# Editing a nanobody against a Natrialbaceae histidine kinase

The target is a histidine kinase from the Natrialbaceae, or possibly one domain of it.

Target sequence: MGTRVMGVMTEDVVTCGADTALEAVAERMLRHEIGSVVITAEGNSYGIITETDIVFATYRTGASLGEIPTRKVASHPIVTVEPTQTLRLAAKRMGDEGVKKLVVVDGLDIVGILTTQDLIDHYGELNNELENVHQSSRRRSRKWPREDF

The binder is a nanobody of 124 residues, and both chains are numbered sequentially, with no antibody numbering scheme.

Starting sequence: QVQLQESGGGLVQAGESLRLSCAASGGTSDTWVMGWFRQAPGKEREFVASIYWPTDYTYAMDFVKGRFTISRDNSKNTLYLQMNSLKPEDTAVYYCAAADKLYPRDLEGSYDYWGQGTQVTVSS

Co-folded model of the target and the binder:
């Protein structure tokens, strides 16, 4: 019996609709001081766009942020977890997928974000799994250009 | 569904020019990037050049810069590759490709639609 994802996750998820321009994504990054934004379509999680994705999009198009539709920028896949799952299972998922963040979904609803930092801050029965996940994430090669996650 | 058909390939002597064409049909309104790839015998397919359709912004690899020019005719839904000062190492099958999304790298996996290819042979 271990602490559940819902007990440690961040509940205020910064999102942006896919039917926006990249300007809206960038505004959220600046306003909330974050480097990635969860992109939604019809209320469901759709993907993640990072600062690097914005840089590449403007570089390759020669267009301003207001001229590039958010939905046209390829987004990083989302890795999810349920709020009732244990932190141990979440840490294992992060390690297996090579990610530092999970989007917490309850059915179709986005209810939070869980990060490796959240797990580290909540020291407990997952200590060995957290250390293993942290090391593995740092060693894995990325399919995308180097990224600030 | 987008369909792409290349033409204009052939046999030429080194130093000559060719213009490749790629006719696009079948629902191209969502296509945002078009480009050219090539595959020389015994080698992997490689990116040559691309154009961002809404602004005509172009990008080409250094090995063809100054010799190849990518362009388009929006009224004919046609992509072009003007190849000048051809060299024997330019011998390859040239492929037209199109994508609905912007990816940070021009890899084969970044393009959704492909033509069948047109052969360019440059003799010395």
């Amino acid at each position: 019996m271990g602490t559940r994802v819902m007990g440690v996750m961040t509940e205020d998820v910064v999102t942006c609709g896919a039917d926006t321009a990249l300007e809206a994504v960038a505004e959220r990054m600046l306003r909330h001081e974050i480097g990635s934004v969860v992109i939604t379509a019809e209320g469901n999680s759709y993907g993640i766009i990072t600062e690097t994705d914005i840089v590449f999009a403007t570089y390759r198009t020669g267009a301003s942020l207001g001229e590039i539709p958010t939905r046209k920028v390829a987004s990083h896949p989302i890795v999810t977890v349920e709020p009732t799952q244990t932190l141990r299972l979440a840490a294992k998922r992060m390690g297996d997928e090579g990610v530092k963040k999970l989007v917490v979904v309850d059915g179709l609803d986005i209810v939070g974000i869980l990060t490796t930092q959240d797990l580290i801050d909540h020291y407990g029965e997952l200590n060995n799994e957290l250390e293993n996940v942290h090391q593995s994430s740092r060693r894995r090669s990325r399919k995308w250009p180097r990224e600030d996650f | 569904q987008v369909q792409l058909q290349e033409s204009g390939g052939g046999l030429v002597q080194a130093g000559e020019s060719l213009r490749l064409s790629c006719a696009a049909s079948g629902g191209t309104s969502d296509t945002w990037v078009m480009g050219w790839f090539r595959q020389a015998p015994g080698k992997e397919r490689e990116f040559v050049a691309s154009i961002y359709w809404p602004t005509d912004y172009t990008y080409a690899m250094d090995f063809v810069k100054g010799r190849f020019t990518i362009s388009r005719d929006n009224s004919k839904n046609t992509l072009y590759l003007q190849m000048n000062s051809l060299k024997p190492e330019d011998t390859a099958v040239y492929y037209c490709a199109a994508a609905d999304k912007l990816y940070p790298r021009d890899l084969e996996g970044s393009y959704d639609y492909w033509g069948q290819g047109t052969q360019v042979t440059v003799s010395s």

The site includes the target's helical residues Phe56, Ala57, Tyr59, Arg60, Thr61, Lys72 and Val73, along with loop residues Gly62, Ala63, Ile68, Ala74, Ser75 and His76. The nanobody starts with CDR1 near Lys72, CDR2 along Arg60 to Gly62, and CDR3 reaching from Phe56 to Ala74.

All structures and binding effects here are computed, and it would take experiments to confirm them. Each variant is compared with the template, meaning the best design so far.

## P104L

Does P104L make the nanobody a weaker binder? Not weaker, just about equivalent in the prediction.

Leucine packs against the target's Phe56 as the CDR3 proline did, so one nonpolar contact seems to replace another. Nearby, the binder's Asp100 gains a salt bridge to Lys72 and its Tyr103 meets Val73, while its Lys101 loses contact with Tyr46 and Lys72. The template stays as it is.

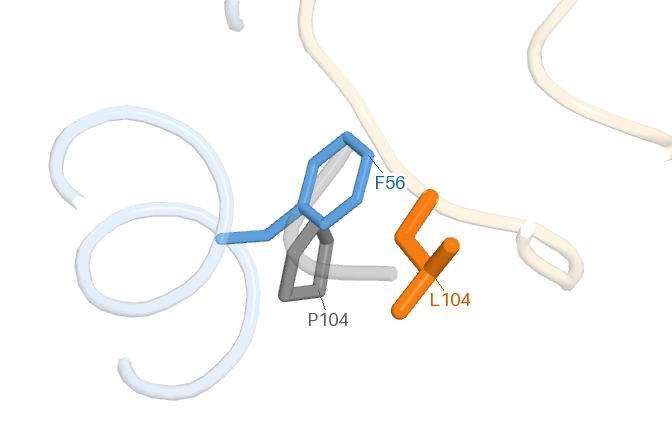
P104L beside the target's Phe56, with the old binder laid onto the new pose, the old side chain gray, the new one orange and target residues blue. Throughout, dashed lines are the polar contacts of just the one model drawn; the text counts only contacts that most of the models share.

## Y52E/Y103Q/D106F

If Y52E/Y103Q/D106F were made, would it lose grip on the target? Yes, its predicted grip loosens.

In the template, the binder's Tyr52 rests on Thr61, Tyr103 rests on Ala74, and Asp106 pairs with Arg60. The variant gives up both rings and that negative charge. It cannot be placed with confidence, so its new contacts are unknown and no single edit can be blamed.

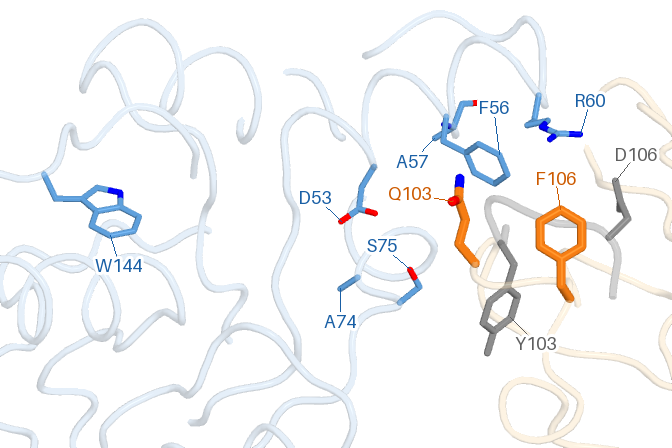
Y103Q and D106F, with target residues including Phe56, Arg60 and Ala74.

## Y52H/Y59S/D106Y

Should we expect Y52H/Y59S/D106Y to leave binding intact, or change it? Change it, and much for the worse in the model.

The binder's Tyr52 and Asp106 are replaced again, now with its Tyr59, which only grazes the target's Tyr59 and Arg60. No reliable pose emerges. Losing the salt bridge to Arg60 may contribute, but the edits cannot be separated.

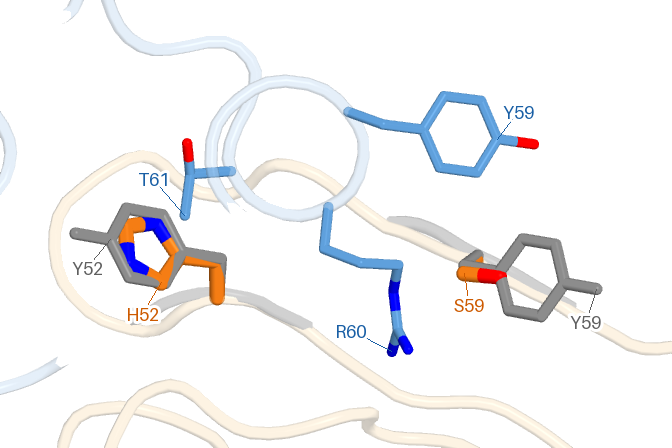
Y52H and Y59S with the target's Tyr59, Arg60 and Thr61, the variant laid onto the earlier design's pose.

## D100E

True or false: D100E boosts affinity. False; computed affinity stays about level.

The binder's residue 100, in CDR3, hydrogen bonds to the target's Lys72 through its backbone before and after the edit. Glutamate keeps the charge, and a backbone contact need not depend on side chain length. The template keeps aspartate.

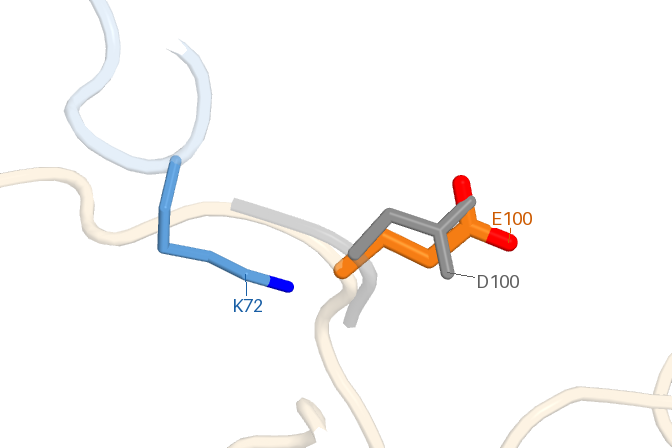
D100E beside the target's Lys72.

## S50D/L102Q/P104L

Is S50D/L102Q/P104L bad news for binding? Yes, the prediction is for weaker binding.

In the template, the binder's Ser50 hydrogen bonds to Arg60 and Pro104 touches Phe56. Its Leu102 packs on Thr61 and Val73 and makes backbone bonds with Lys72 and Ala74. The variant's pose is uncertain. Since P104L is neutral alone, suspicion falls on the other edits, perhaps on putting polar glutamine where leucine packed.

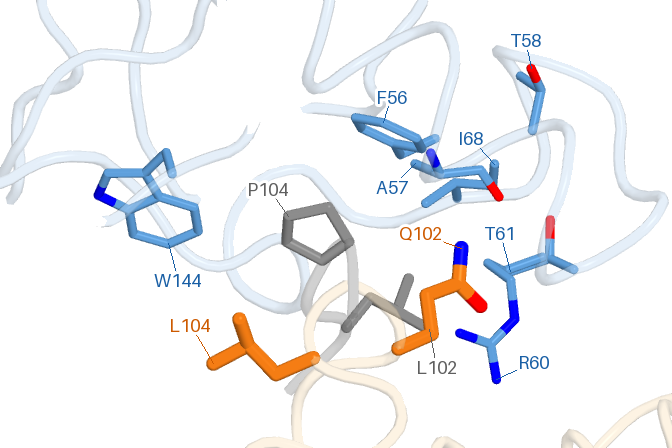
L102Q and P104L near the target's Phe56, Arg60 and Thr61, the variant laid onto the earlier design's pose.

## L102P

Does L102P make for a weaker binder? Yes, a far weaker one by prediction.

No dependable pose is found, but chemistry suggests a cause. Proline has no backbone NH to donate and restricts the loop's shape. That could disrupt the binder's backbone pairing with the target's Lys72 and Ala74, while also removing leucine's reach toward Thr61 and Val73.

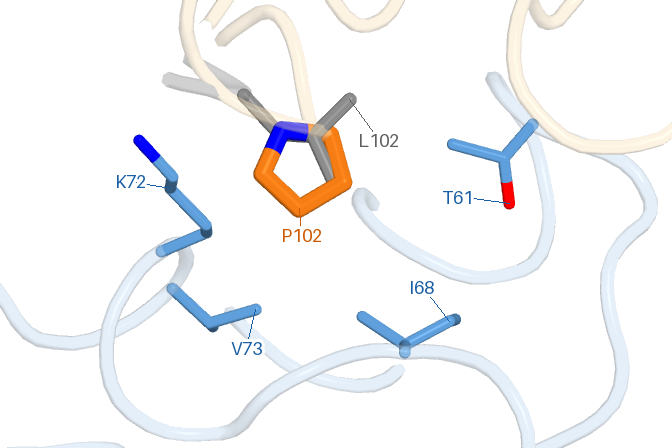
L102P with the target's Thr61, Ile68, Lys72 and Val73.

## Y57N

Would a Y57N variant lose its grip? No, its modelled grip tightens.

The binder's Tyr57, in CDR2, lay against the target's Arg60, Thr61 and Gly62. Asparagine still packs on Thr61 and Gly62, and adds hydrogen bonds to the backbone of the target's Tyr59 and Arg60. Helix ends often leave carbonyls exposed, which may be why a small amide suits this spot. This variant becomes the template.

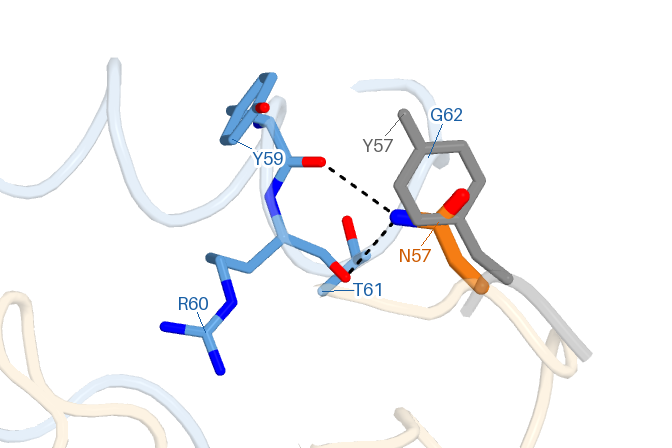
Y57N with the target's Tyr59, Arg60, Thr61 and Gly62.

## T31D/P104G/R105L

Should T31D/P104G/R105L leave binding intact, or change it? Change it, with a large predicted improvement.

The binder's Thr31 and Arg105 had no steady target contacts. Now Asp31, in CDR1, forms a salt bridge and a backbone hydrogen bond with Lys72. In CDR3, Leu105 packs on Phe56 and Arg60, while Gly104 hardly reaches Phe56. Replacing arginine also removes a positive charge near Arg60.

Elsewhere, the binder's Asp100 trades its backbone bond to Lys72 for a salt bridge, Tyr103 adds packing on Val73 and Ser75, and Trp32 leaves Pro69 and Lys72. Better charge pairing and nonpolar packing could both help, though no edit is isolated. All three join Y57N in the template.

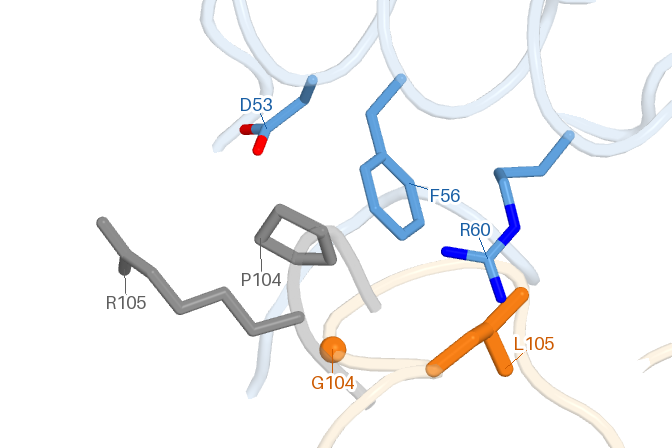
P104G and R105L with the target's Asp53, Phe56 and Arg60.

## S50R

True or false: S50R raises affinity. False; predicted affinity falls sharply.

The binder's Ser50 hydrogen bonded to the target's Arg60. Arginine instead puts a bulky positive group beside that positive charge, so repulsion is a likely cause. The binder's Tyr59 also loses its packing on the target's Tyr59 and Arg60, and Leu105 comes off Phe56.

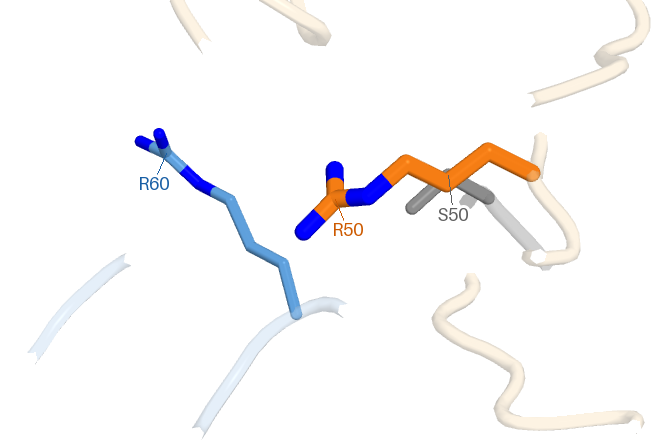
S50R beside the target's Arg60.

## Y52W/T55S/L102F

Is Y52W/T55S/L102F bad news for the binder? Yes, modelled binding is much weaker.

The binder's Trp52 spreads beyond Thr61 to Ala63, Glu67, Ile68 and Pro69, and Phe102 adds Ile68 to leucine's contacts. Ser55 touches Ala63 but lacks threonine's hydrogen bond to the Thr61 backbone.

The pose shifts, Asn57 loses its bonds to the target backbone, and Ser50 bonds to the backbone of Arg60 in place of its earlier contact. The larger rings may push CDR2 out of position, so a wider footprint need not mean a better fit.

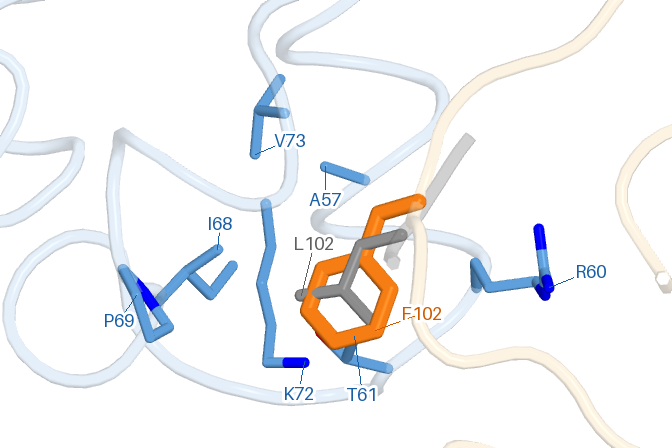
L102F among target residues including Thr61, Ile68, Lys72 and Val73.

## Y52F/D100E/L105E

Does Y52F/D100E/L105E weaken the binder? Yes, it is predicted to bind less well.

The binder's Phe52 keeps Thr61 and adds Ala63, but Glu100 only brushes Lys72, where aspartate made a salt bridge. Glu105 abandons Phe56 and Arg60 to pair with the target's Lys100. The pose moves, and the binder's Asp31, Ser50 and Thr55 lose hydrogen bonds.

The new salt bridge apparently does not cover these losses. D100E was neutral earlier, but in a template where residue 100 had no salt bridge to lose.

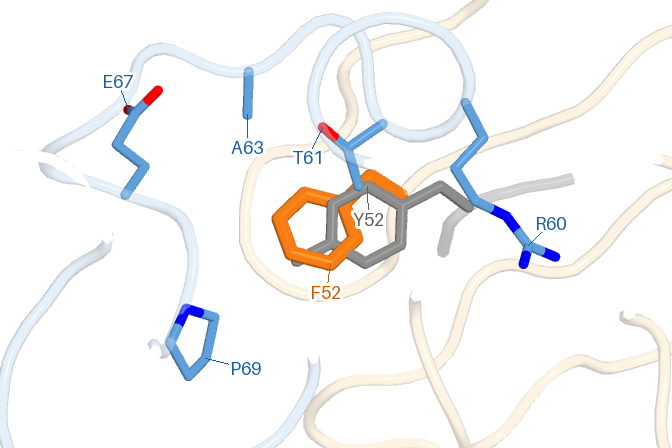
Y52F with target residues including Arg60, Thr61 and Ala63.

## Y103N

If Y103N were made, would the grip loosen? Yes, and by a large margin in the model.

The binder's Tyr103 lay across the target's Val73, Ala74 and Ser75. Asparagine holds only Val73, through packing and a hydrogen bond to its backbone. The pose shifts, and the binder's Asp31, Ser50 and Thr55 lose hydrogen bonds. The same swap helped at position 57, but here the broad ring seems to steady the whole interface.

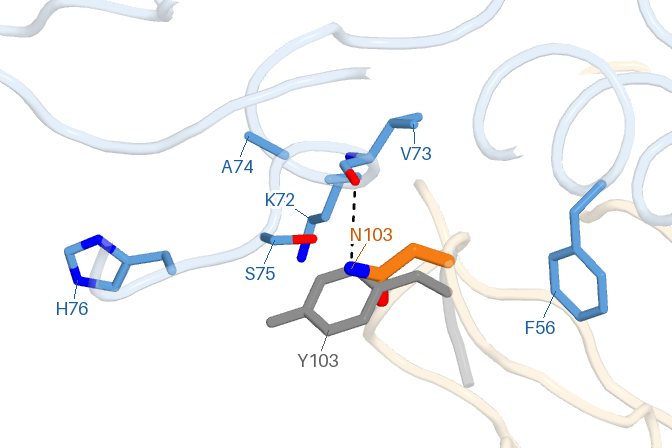
Y103N with target residues including Val73, Ala74 and Ser75.

## L105W

Should we expect L105W to leave binding intact? No, the computed change is for the worse.

Leucine packed on the target's Phe56 and Arg60, whereas tryptophan leaves both and merely skims the target's Lys100. The binder's Asp31 also swaps its backbone bond to Lys72 for packing. Tryptophan is probably too large for the space leucine occupies.

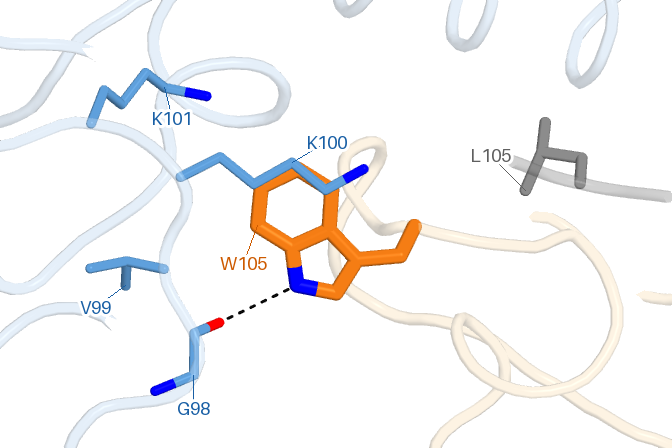
L105W with the target's Gly98, Val99, Lys100 and Lys101, the old binder laid onto the new pose.

## K101L

True or false: K101L improves affinity. False; predicted affinity goes down.

The binder's Lys101 had little contact with Lys72, while leucine packs on Lys72 and Ser75. The binder's Asp100 gains a backbone bond to Lys72, but Asp31 loses one, and Tyr103 slips off Val73. These mixed changes do not clearly explain the decline.

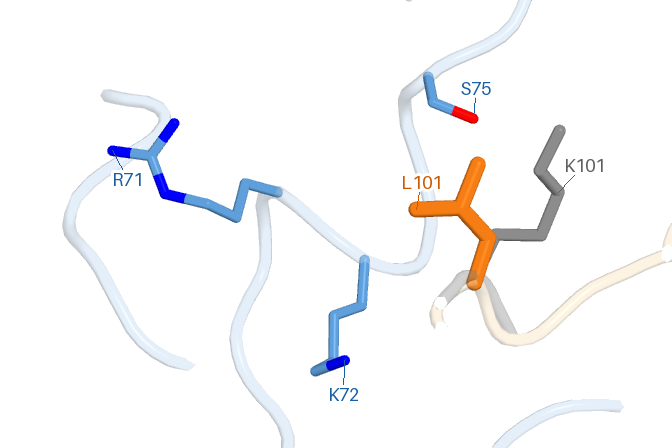
K101L with the target's Arg71, Lys72 and Ser75.

## Y52T/K101Q/L105D

Is Y52T/K101Q/L105D bad news for binding? Yes, the expected loss is large.

The binder's Thr52 keeps Thr61, adds packing on Arg60 and bonds to its backbone. Gln101, like lysine, scarcely meets Lys72. Asp105 finds no steady partner in place of Phe56 and Arg60, and both Asp31 and Asp100 lose their salt bridges to Lys72. Those losses plausibly outweigh the gains, though the edits remain entangled.

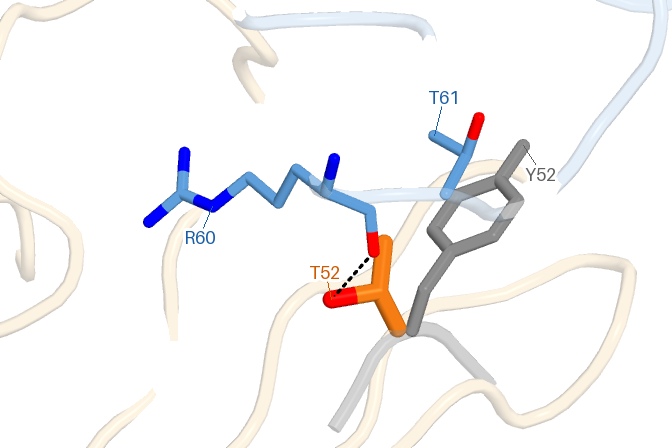
Y52T with the target's Arg60 and Thr61.

## The resulting design

The best design carries T31D/Y57N/P104G/R105L. It is predicted to bind far better than the starting nanobody, with a confidently modelled interface.

Final sequence: QVQLQESGGGLVQAGESLRLSCAASGGTSDDWVMGWFRQAPGKEREFVASIYWPTDNTYAMDFVKGRFTISRDNSKNTLYLQMNSLKPEDTAVYYCAAADKLYGLDLEGSYDYWGQGTQVTVSS

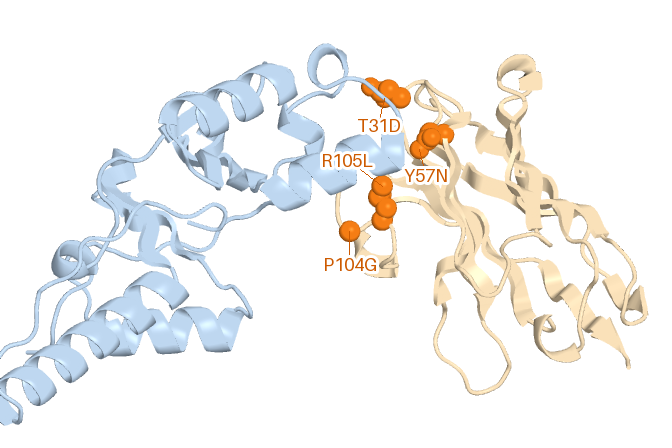
The whole final complex, with the target pale blue, the binder pale orange and side chains that differ from the start as orange spheres.

## What this target wants

The predictions favor acidic and small polar partners for the target's positive charges. The binder's Asp31 and Asp100 pair with Lys72, while Asp106 and Ser50 engage Arg60. In CDR2, they favor a small amide at position 57 to bond with the target backbone, alongside Thr55 and Tyr52 at Thr61, although those two are never changed alone.

In CDR3, they favor leucine at 102 with its backbone free to pair with Lys72, a broad ring at 103 over Val73 to Ser75, and a medium nonpolar side chain at 105 against Phe56 and Arg60. Position 104 appears more tolerant.

They argue against arginine at 50, leucine at 101, proline at 102, asparagine at 103 and tryptophan at 105. Acids at 105 also fare poorly, though only in combination with other edits. Extra contacts are not expected to help when they displace the hydrogen bonds and salt bridges around the target's Arg60 and Lys72.